Nanobody substitutions against bacterial dihydrofolate reductase

Target, bacterial dihydrofolate reductase: MMISLIAALAKDRVIGMTNAMPWHLPADLAWFKANTLGKPVVMGRKTFESIGRPLPKRLNIILSSQSGGDHRVTWVTSIEQALAVAQNTTAGDAVEVMIVGGGNIYTQFLPYADRLYLTHIDAEVTGDTYFPYYSANEWRRSFTKSCNADETNAYRYCFEILERREILK

Starting nanobody, numbered sequentially along its chain: EVQLVESGGGLVQPGGSLTLSCAASGSTISNRIAAWYRQAPGKKRELVAGIYTGGTTAYADSVKGRFTISRDNAKNSVYLQMNSLRAEDTAVYYCAVYYLLDLDDRHWGQGTLVTVSS

The two are predicted to dock like this:
């Protein structure tokens, strides 16, 4: 099982959406879809409520201390339950579970994560929610792509994939 | 299945005001983000204002302080109050609704023309 976090970060690791206009970045939405489609996704209750429906074509797992009433998604109360549901429900040899937020959920899953899918958006955004700190010594970059702003994408952005380093022996 | 119909566009002098309306039918939109876009001649369509399911609003810098987006879920409708209009606000204005993180399922209205001219 591969545990991956996927997130879009403004400067200083801000991930809260106090102003949605700076985050209107179609290239990032395409990146998110391409990397999550057909995979189990794990999110917190507030993130699920903000989306307004289950993400299509993905197993939606909502981590919350209180069971929700929405029967279209799977409600779990622990990281262990979330991972067990993802493994038991998804067929295939290599299950990649995608952690899609919010900030508390990223913080809980980061110690278990094997991979980070990060979008760095060149924007200063006021927010109260941050992606958890991660040490460059623990992560190796396996992919990067930088793009300038254009008429469709309001900000300069960089995609990267980070793989957790093996412990030095 | 959702249908969006904009209204309230027209000719207005600089400094004037207009209220645009977007009526939704075929499905309720209370669980969707609603947004206004505009397209001036020879320009790409740009996001003007958005309102989230929880009521949080966001605006393009060019319209902040002049435009106000609102929604009335009981009427299944979205509004754009435009004040202090300028010539550069001349465009076709489009209403759109979508789920957060899924612009592929975005639904558009037909547009309503706003002309700001003396």
């Amino acid at each position: 099982m591969m545990i991956s976090l996927i997130a879009a970060l403004a400067k200083d690791r801000v991930i809260g959406m106090t102003n949605a206009m700076p985050w209107h970045l179609p290239a990032d939405l395409a990146w998110f879809k391409a990397n999550t489609l057909g995979k189990p996704v794990v999110m917190g209750r507030k993130t699920f409520e903000s989306i307004g429906r289950p993400l299509p074509k993905r197993l939606n797992i909502i981590l919350s201390s209180q069971s929700g009433g929405d029967h279209r998604v799977t409600w779990v109360t622990s990281i262990e339950q979330a991972l067990a549901v993802a493994q038991n429900t998804t067929a295939g040899d290599a299950v990649e579970v995608m952690i899609v937020g919010g900030g508390n959920i990223y913080t809980q899953f980061l110690p278990y994560a094997d991979r980070l899918y990060l979008t760095h958006i060149d924007a200063e955004v006021t927010g109260d929610t941050y992606f958890p700190y991660y040490s460059a010594n623990e992560w190796r970059r396996s992919f990067t792509k930088s793009c300038n702003a254009d008429e469709t994408n309001a900000y300069r952005y960089c995609f990267e994939i980070l793989e957790r380093r093996e412990i030095l022996k | 299945e959702v249908q969006l119909v904009e209204s309230g566009g027209g000719l207005v002098q600089p400094g004037g005001s207009l209220t645009l309306s977007c009526a939704a039918s075929g499905s309720t939109i209370s669980n969707r983000i609603a947004a206004w876009y505009r397209q001036a001649p020879g320009k790409k369509r740009e996001l003007v204002a958005g309102i989230y399911t929880g009521g949080t609003t966001a605006y393009a810098d060019s319209v902040k302080g002049r435009f106000t987006i609102s929604r009335d879920n009981a009427k299944n409708s979205v509004y754009l109050q435009m004040n202090s209009l300028r010539a550069e606000d001349t465009a076709v204005y489009y209403c759109a609704v979508y789920y957060l993180l899924d612009l592929d399922d975005r639904h558009w209205g037909q547009g309503t023309l706003v002309t700001v001219s003396s």

All structures and binding effects described here are predicted by computation rather than measured in a laboratory.

1. What does Y59→W + Y99→E + L100→N do to the starting nanobody? It is predicted to weaken binding. Originally, CDR3 residues Y99 and L100 rest against target G52/R53 and S50/I51 respectively, while CDR2 residue Y59 grazes target M21. The variant cannot be placed reliably, but its polar CDR3 replacements plausibly sacrifice packing. The start remains the working design.

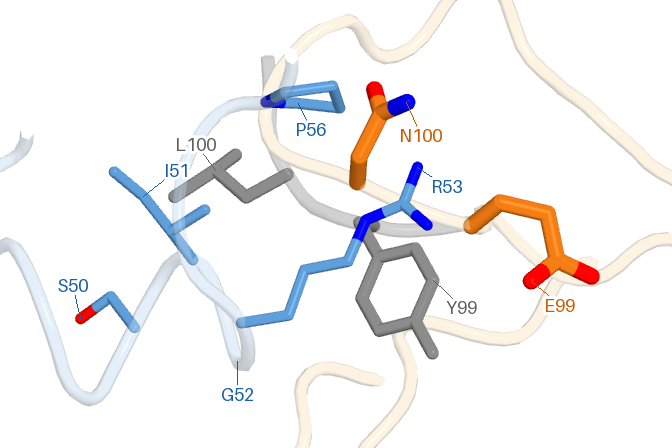
L100→N + Y99→E overlaid on the earlier pose near target S50, I51, G52 and R53, with old side chains gray, new ones orange and target residues blue. Here and below, any dashes link polar atoms that lie close in one sampled model; the text counts only contacts that most of the models share.

2. How does Y99→L + L100→I + R106→D fare? The calculation strongly disfavors it. Binder R106 has no stable contact to lose, so reshaping the side chains against target S50 through R53 may be responsible, although no dependable pose confirms this.

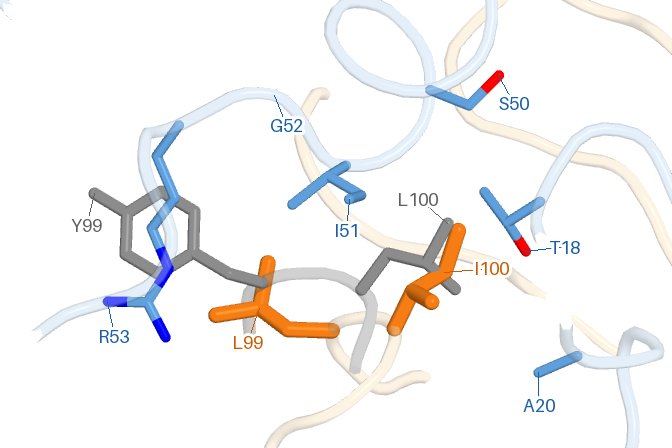
L100→I + Y99→L beside target S50, I51, G52 and R53.

3. What follows from L103→I + R106→V? The pair is predicted to be deleterious. Binder L103 lies against L29 in a target helix, where isoleucine's earlier branching could fit less well. The new pose is uncertain, and an indirect effect of R106→V remains possible.

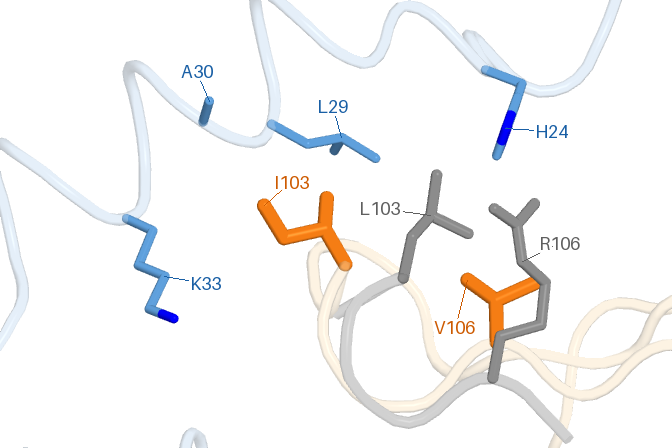
L103→I + R106→V with target H24, L29, A30 and K33.

4. How does Y99→W + L100→H + L101→I compare? It is predicted to impair binding severely. Binder L100 and L101 both cover target I51, and L101 also meets target F32. Polar histidine and reshaped neighbors may suit this hydrophobic patch poorly, but their contacts are unresolved.

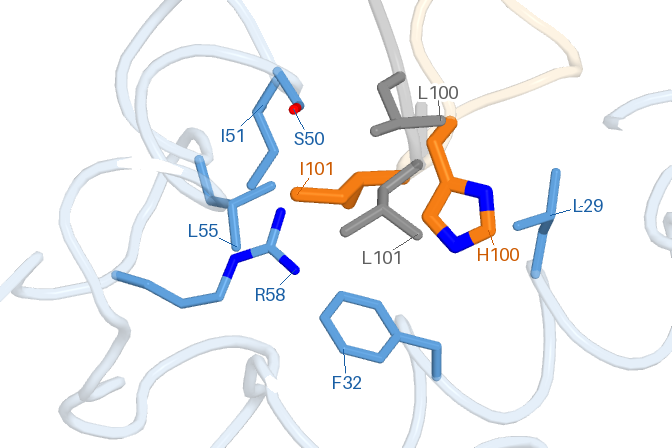
L100→H + L101→I overlaid on the earlier pose near target F32, S50 and I51.

5. What is the effect of G54→S + Y98→W + L101→Y? It is predicted to strengthen binding and becomes the working design. Binder Y101 keeps leucine's contacts with target F32 and I51 and adds L29 and L55, while salt bridges from binder D104 and D105 to target K33 and R53 disappear. Binder positions 54 and 98 make no lasting contact before or after, so fuller packing by the aromatic ring is the likeliest explanation, though it is not isolated.

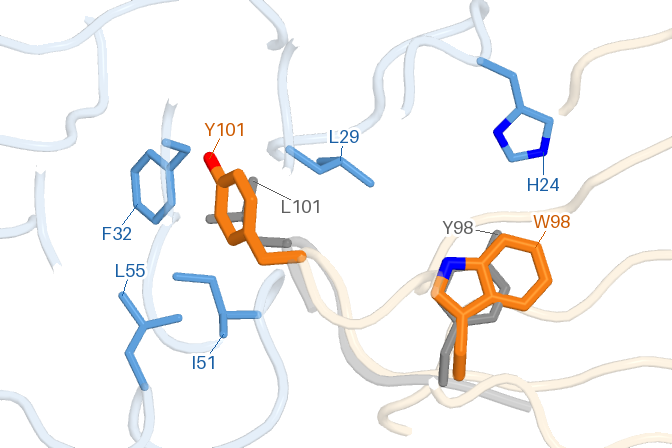
L101→Y + Y98→W among target H24, L29, F32, I51 and L55.

6. What happens with Y99→L + L100→T + Y101→V? This design is predicted to be very harmful. All three side chains shrink, probably uncovering target S50 through R53 and the patch around F32. No reliable pose emerges to show which loss matters most.

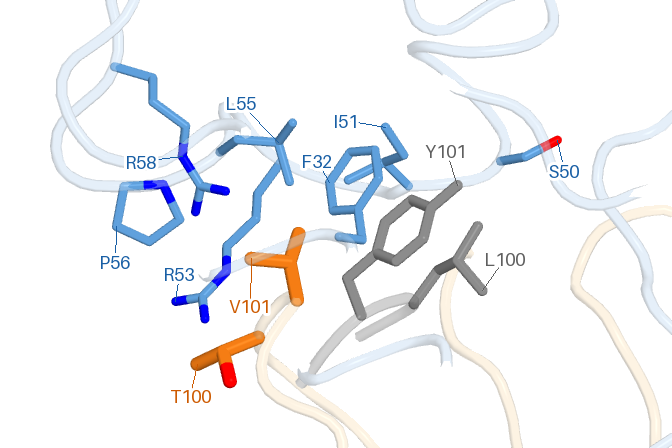
Y101→V + L100→T overlaid on the earlier pose near target F32, S50, I51 and L55.

7. How does R32→K + T56→V + A58→F fare? The calculation favors it, and all three substitutions carry forward. In CDR2, T56 and A58 only graze target T18 and P22, whereas V56 and F58 settle against target A20 and H24. Binder Y52 also gains a hydrogen bond to the target W23 backbone. Since binder position 32 stays out of steady contact, added nonpolar surface against this loop may explain the gain.

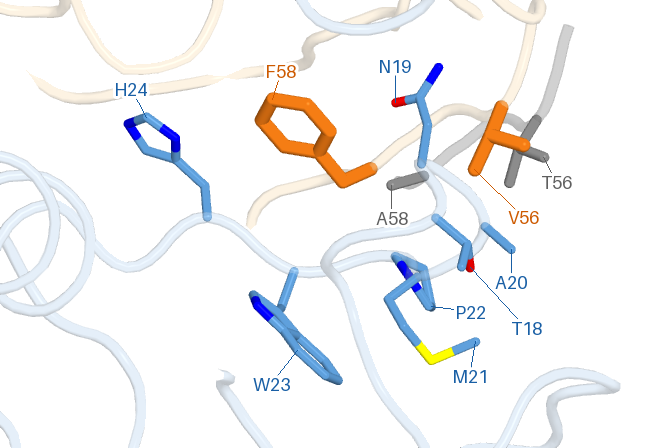
T56→V + A58→F along target T18 through H24.

8. What does S54→N + W98→Y + Y101→L do? Binding is predicted to weaken. Binder positions 54 and 98 remain marginal contacts. L101 keeps target F32, I51 and L55 but trades L29 for M17, and binder N31 loses its packing against target G52. The salt bridges from binder D104 and D105 return, apparently without compensating.

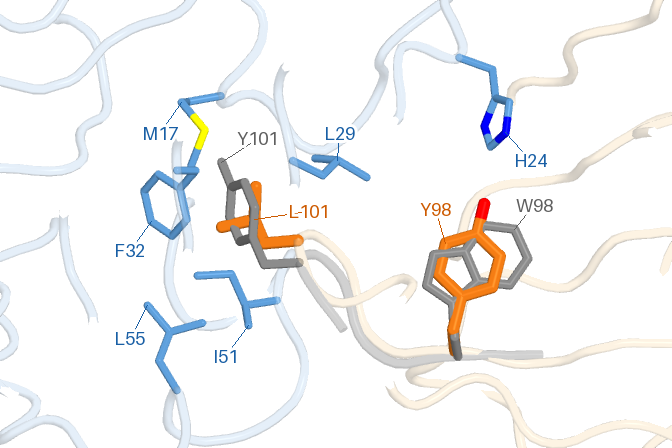
Y101→L + W98→Y with target M17, H24, L29, F32, I51 and L55.

9. What comes of S54→K + T57→V + Y101→V? It is predicted to be strongly deleterious. Binder S54 only brushes target N19, and binder T57 has no stable partner. With the new pose unresolved, the simplest inference is that valine cannot span the hydrophobic patch that Y101 covers.

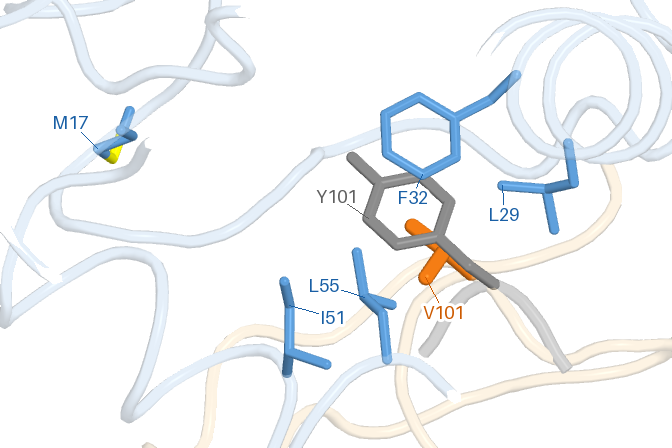
Y101→V beside target M17, L29, F32, I51 and L55.

10. How does S54→Q + F58→E + Y99→R compare? The calculation heavily disfavors it. Charged side chains replace the rings lying against target H24 and G52/R53, and binder R99 might repel target R53. Both explanations are tentative because the variant has no trustworthy placement.

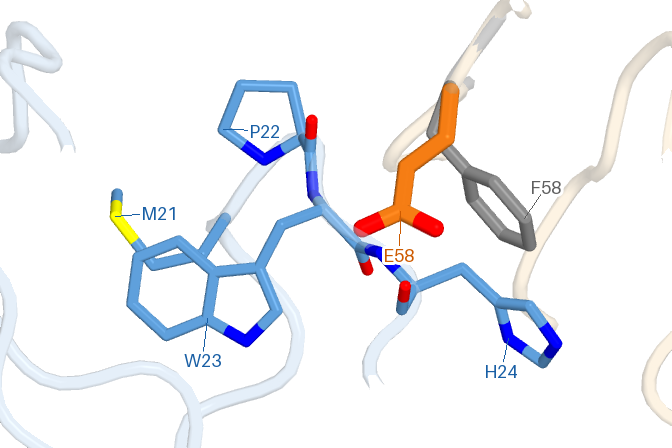
F58→E overlaid on the earlier pose beside target M21 through H24.

11. What is the effect of Y99→W + L100→Q? It is predicted to impair binding. W99 retains tyrosine's contacts with target G52 and R53, while Q100 still meets target I51 and replaces packing against S50 with a hydrogen bond. However, binder N31 loses both its packing and its backbone hydrogen bond with target G52. The new bond may not repay that loss and the removal of leucine's nonpolar surface.

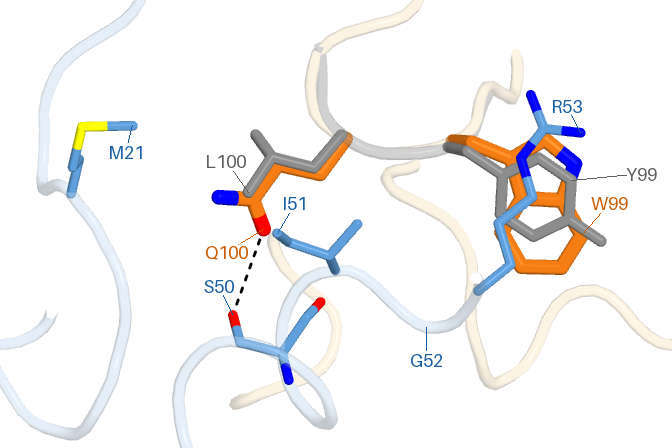
L100→Q + Y99→W near target M21 and S50 through R53.

12. What happens with T57→V + Y99→N? A large weakening of binding is predicted. Binder T57 has no persistent contact, which points toward position 99, where asparagine lacks the broad ring that covers target G52 and R53. The variant's own contacts cannot be assigned.

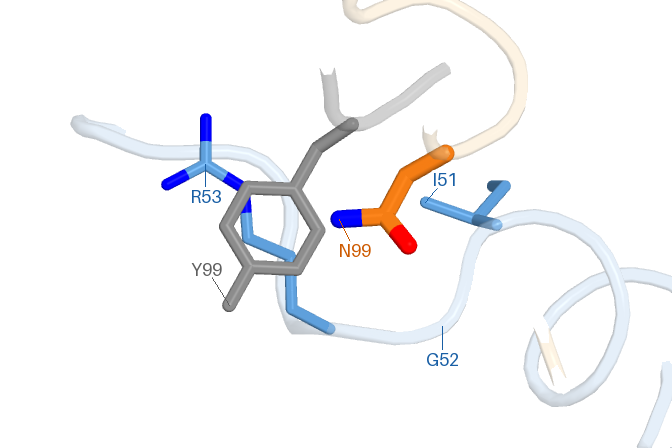
Y99→N beside target I51, G52 and R53.

13. How does V56→T + Y101→L fare? The pair is predicted to be harmful. T56 only skims target A20, where valine packs, and L101 loses tyrosine's contact with target L29. Binder D104 and D105 regain their salt bridges, again suggesting that packing matters more here than these charge pairs.

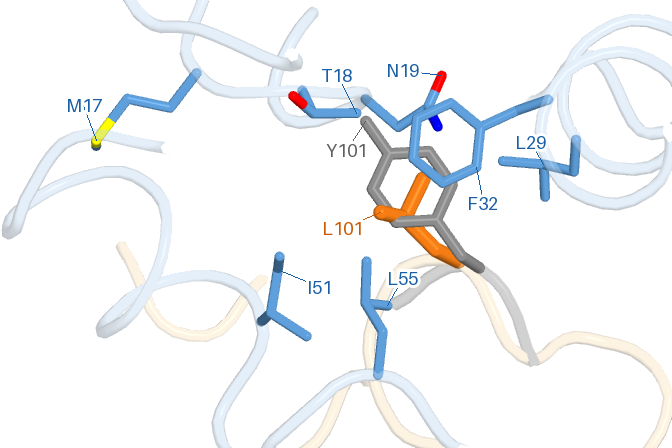
Y101→L with target M17, L29, F32, I51 and L55.

14. What follows from W98→H + D102→Y? The calculation disfavors it. H98 loses tryptophan's faint contact with target H24. Y102 gives up aspartate's salt bridge to target R53, instead touching target P56 and hydrogen bonding to R58. That bridge may be worth more than its replacements, although the substitutions are not tested separately.

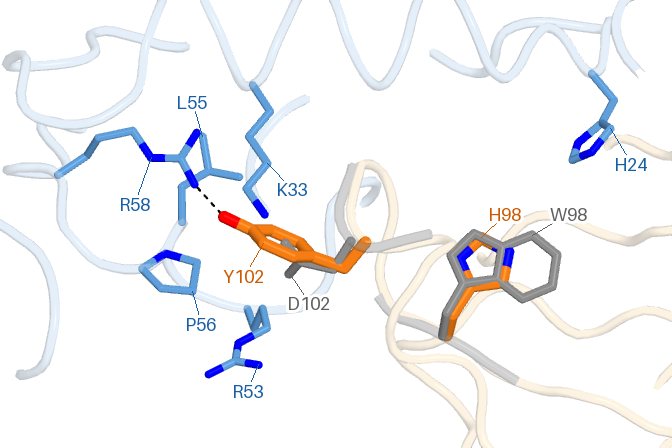
D102→Y + W98→H with target H24, R53, P56 and R58.

15. What does I33→V + T53→K do? It is predicted to improve binding and becomes the working design. Where binder T53 only grazes target E49 and S50, K53 hydrogen bonds to the E49 backbone, plausibly thanks to its longer reach. Binder position 33 makes no steady contact either way. Elsewhere, binder W98 settles against target H24 and binder D104 bridges to target K33, while binder N31 loses its hydrogen bond to target G52, so the gain may have several sources.

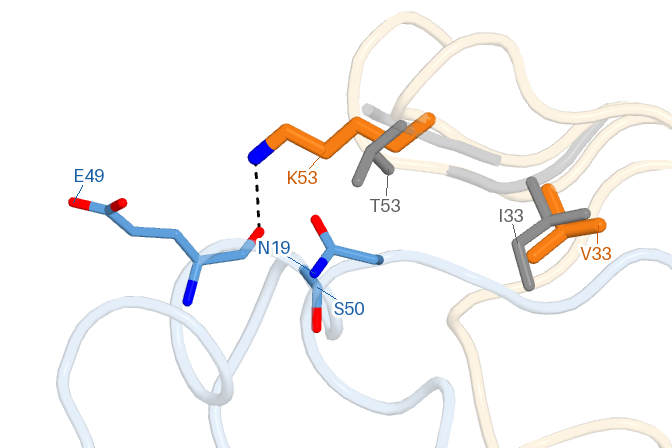
T53→K + I33→V with target N19, E49 and S50.

16. How does N31→S + Y101→S + D104→Y compare? It is predicted to be highly deleterious. The replaced residues engage target G52, the hydrophobic patch around F32, and K33, respectively. No credible pose is found, but serine is probably too small and polar for the patch, and tyrosine cannot preserve a salt bridge.

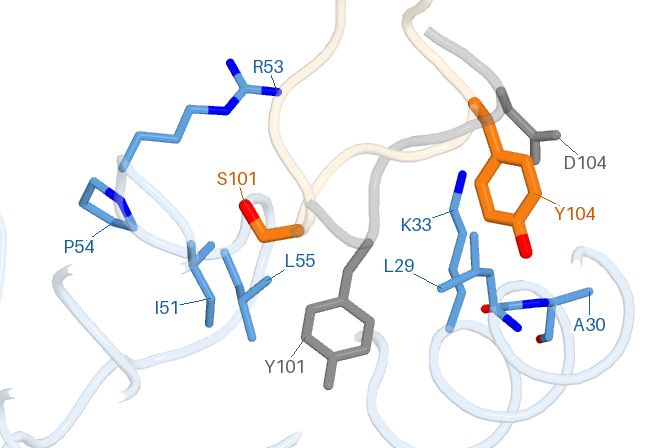
Y101→S + D104→Y overlaid on the earlier pose near target L29, K33, I51 and L55.

17. What comes of V33→I + Y101→L? It is predicted to weaken binding. Binder position 33 still lacks a stable partner, while L101 keeps target F32, I51 and L55 but loses M17 and L29. Binder N31 also leaves target G52. New contacts from binder Y52 to target M21 and from binder D105 to target R53 apparently do not offset these losses.

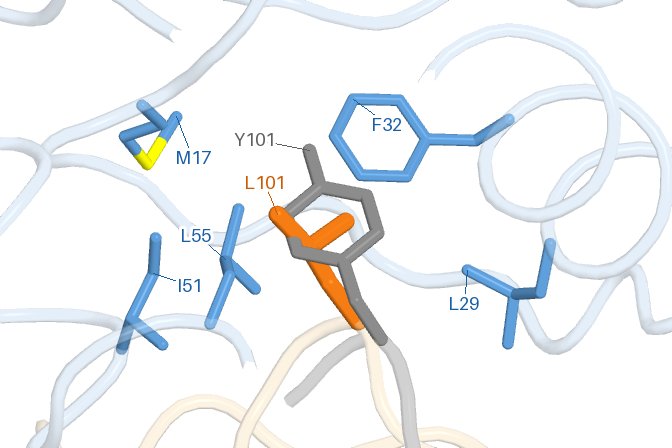
Y101→L among target M17, L29, F32, I51 and L55.

The best overall is design 15: EVQLVESGGGLVQPGGSLTLSCAASGSTISNKVAAWYRQAPGKKRELVAGIYKSGVTFYADSVKGRFTISRDNAKNSVYLQMNSLRAEDTAVYYCAVWYLYDLDDRHWGQGTLVTVSS

It carries R32→K + I33→V + T53→K + G54→S + T56→V + A58→F + Y98→W + L101→Y. The calculation strongly favors it over the start, with moderate confidence in its interface.

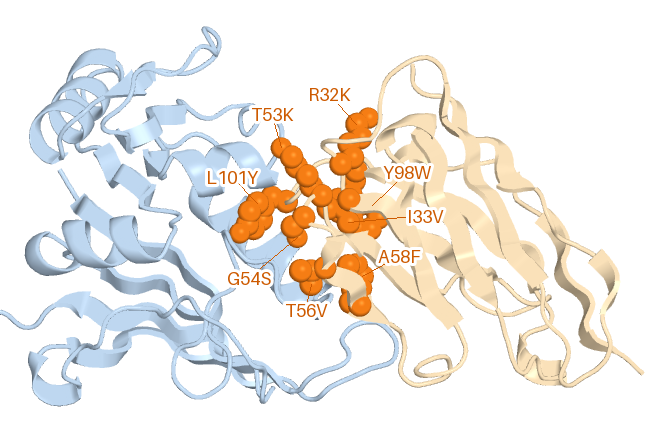
The final complex, with the target pale blue, the binder pale orange and side chains that differ from the start as orange spheres.

Against this target, the predictions favor an aromatic and hydrophobic CDR3 core: tyrosine at 101 spanning target M17, L29, F32, I51 and L55, tyrosine at 99 over target G52 and R53, and leucines at 100 and 103 against target I51 and L29. Beside this core, binder D102 and D104 pair with target R53 and K33, and CDR1 residue N31 rests on target G52. In CDR2, the favored combination places nonpolar V56 and aromatic F58 along the target's A20 to H24 loop, with binder Y52 and K53 hydrogen bonding to the target backbone.

Because the substitutions come in groups, these individual preferences are inferences. The predictions disfavor designs that shrink binder position 99 or 101, put polar residues at 100, place charges at 58 or 99, or remove the acid at 102. They also disfavor giving up hydrophobic packing in return for extra salt bridges.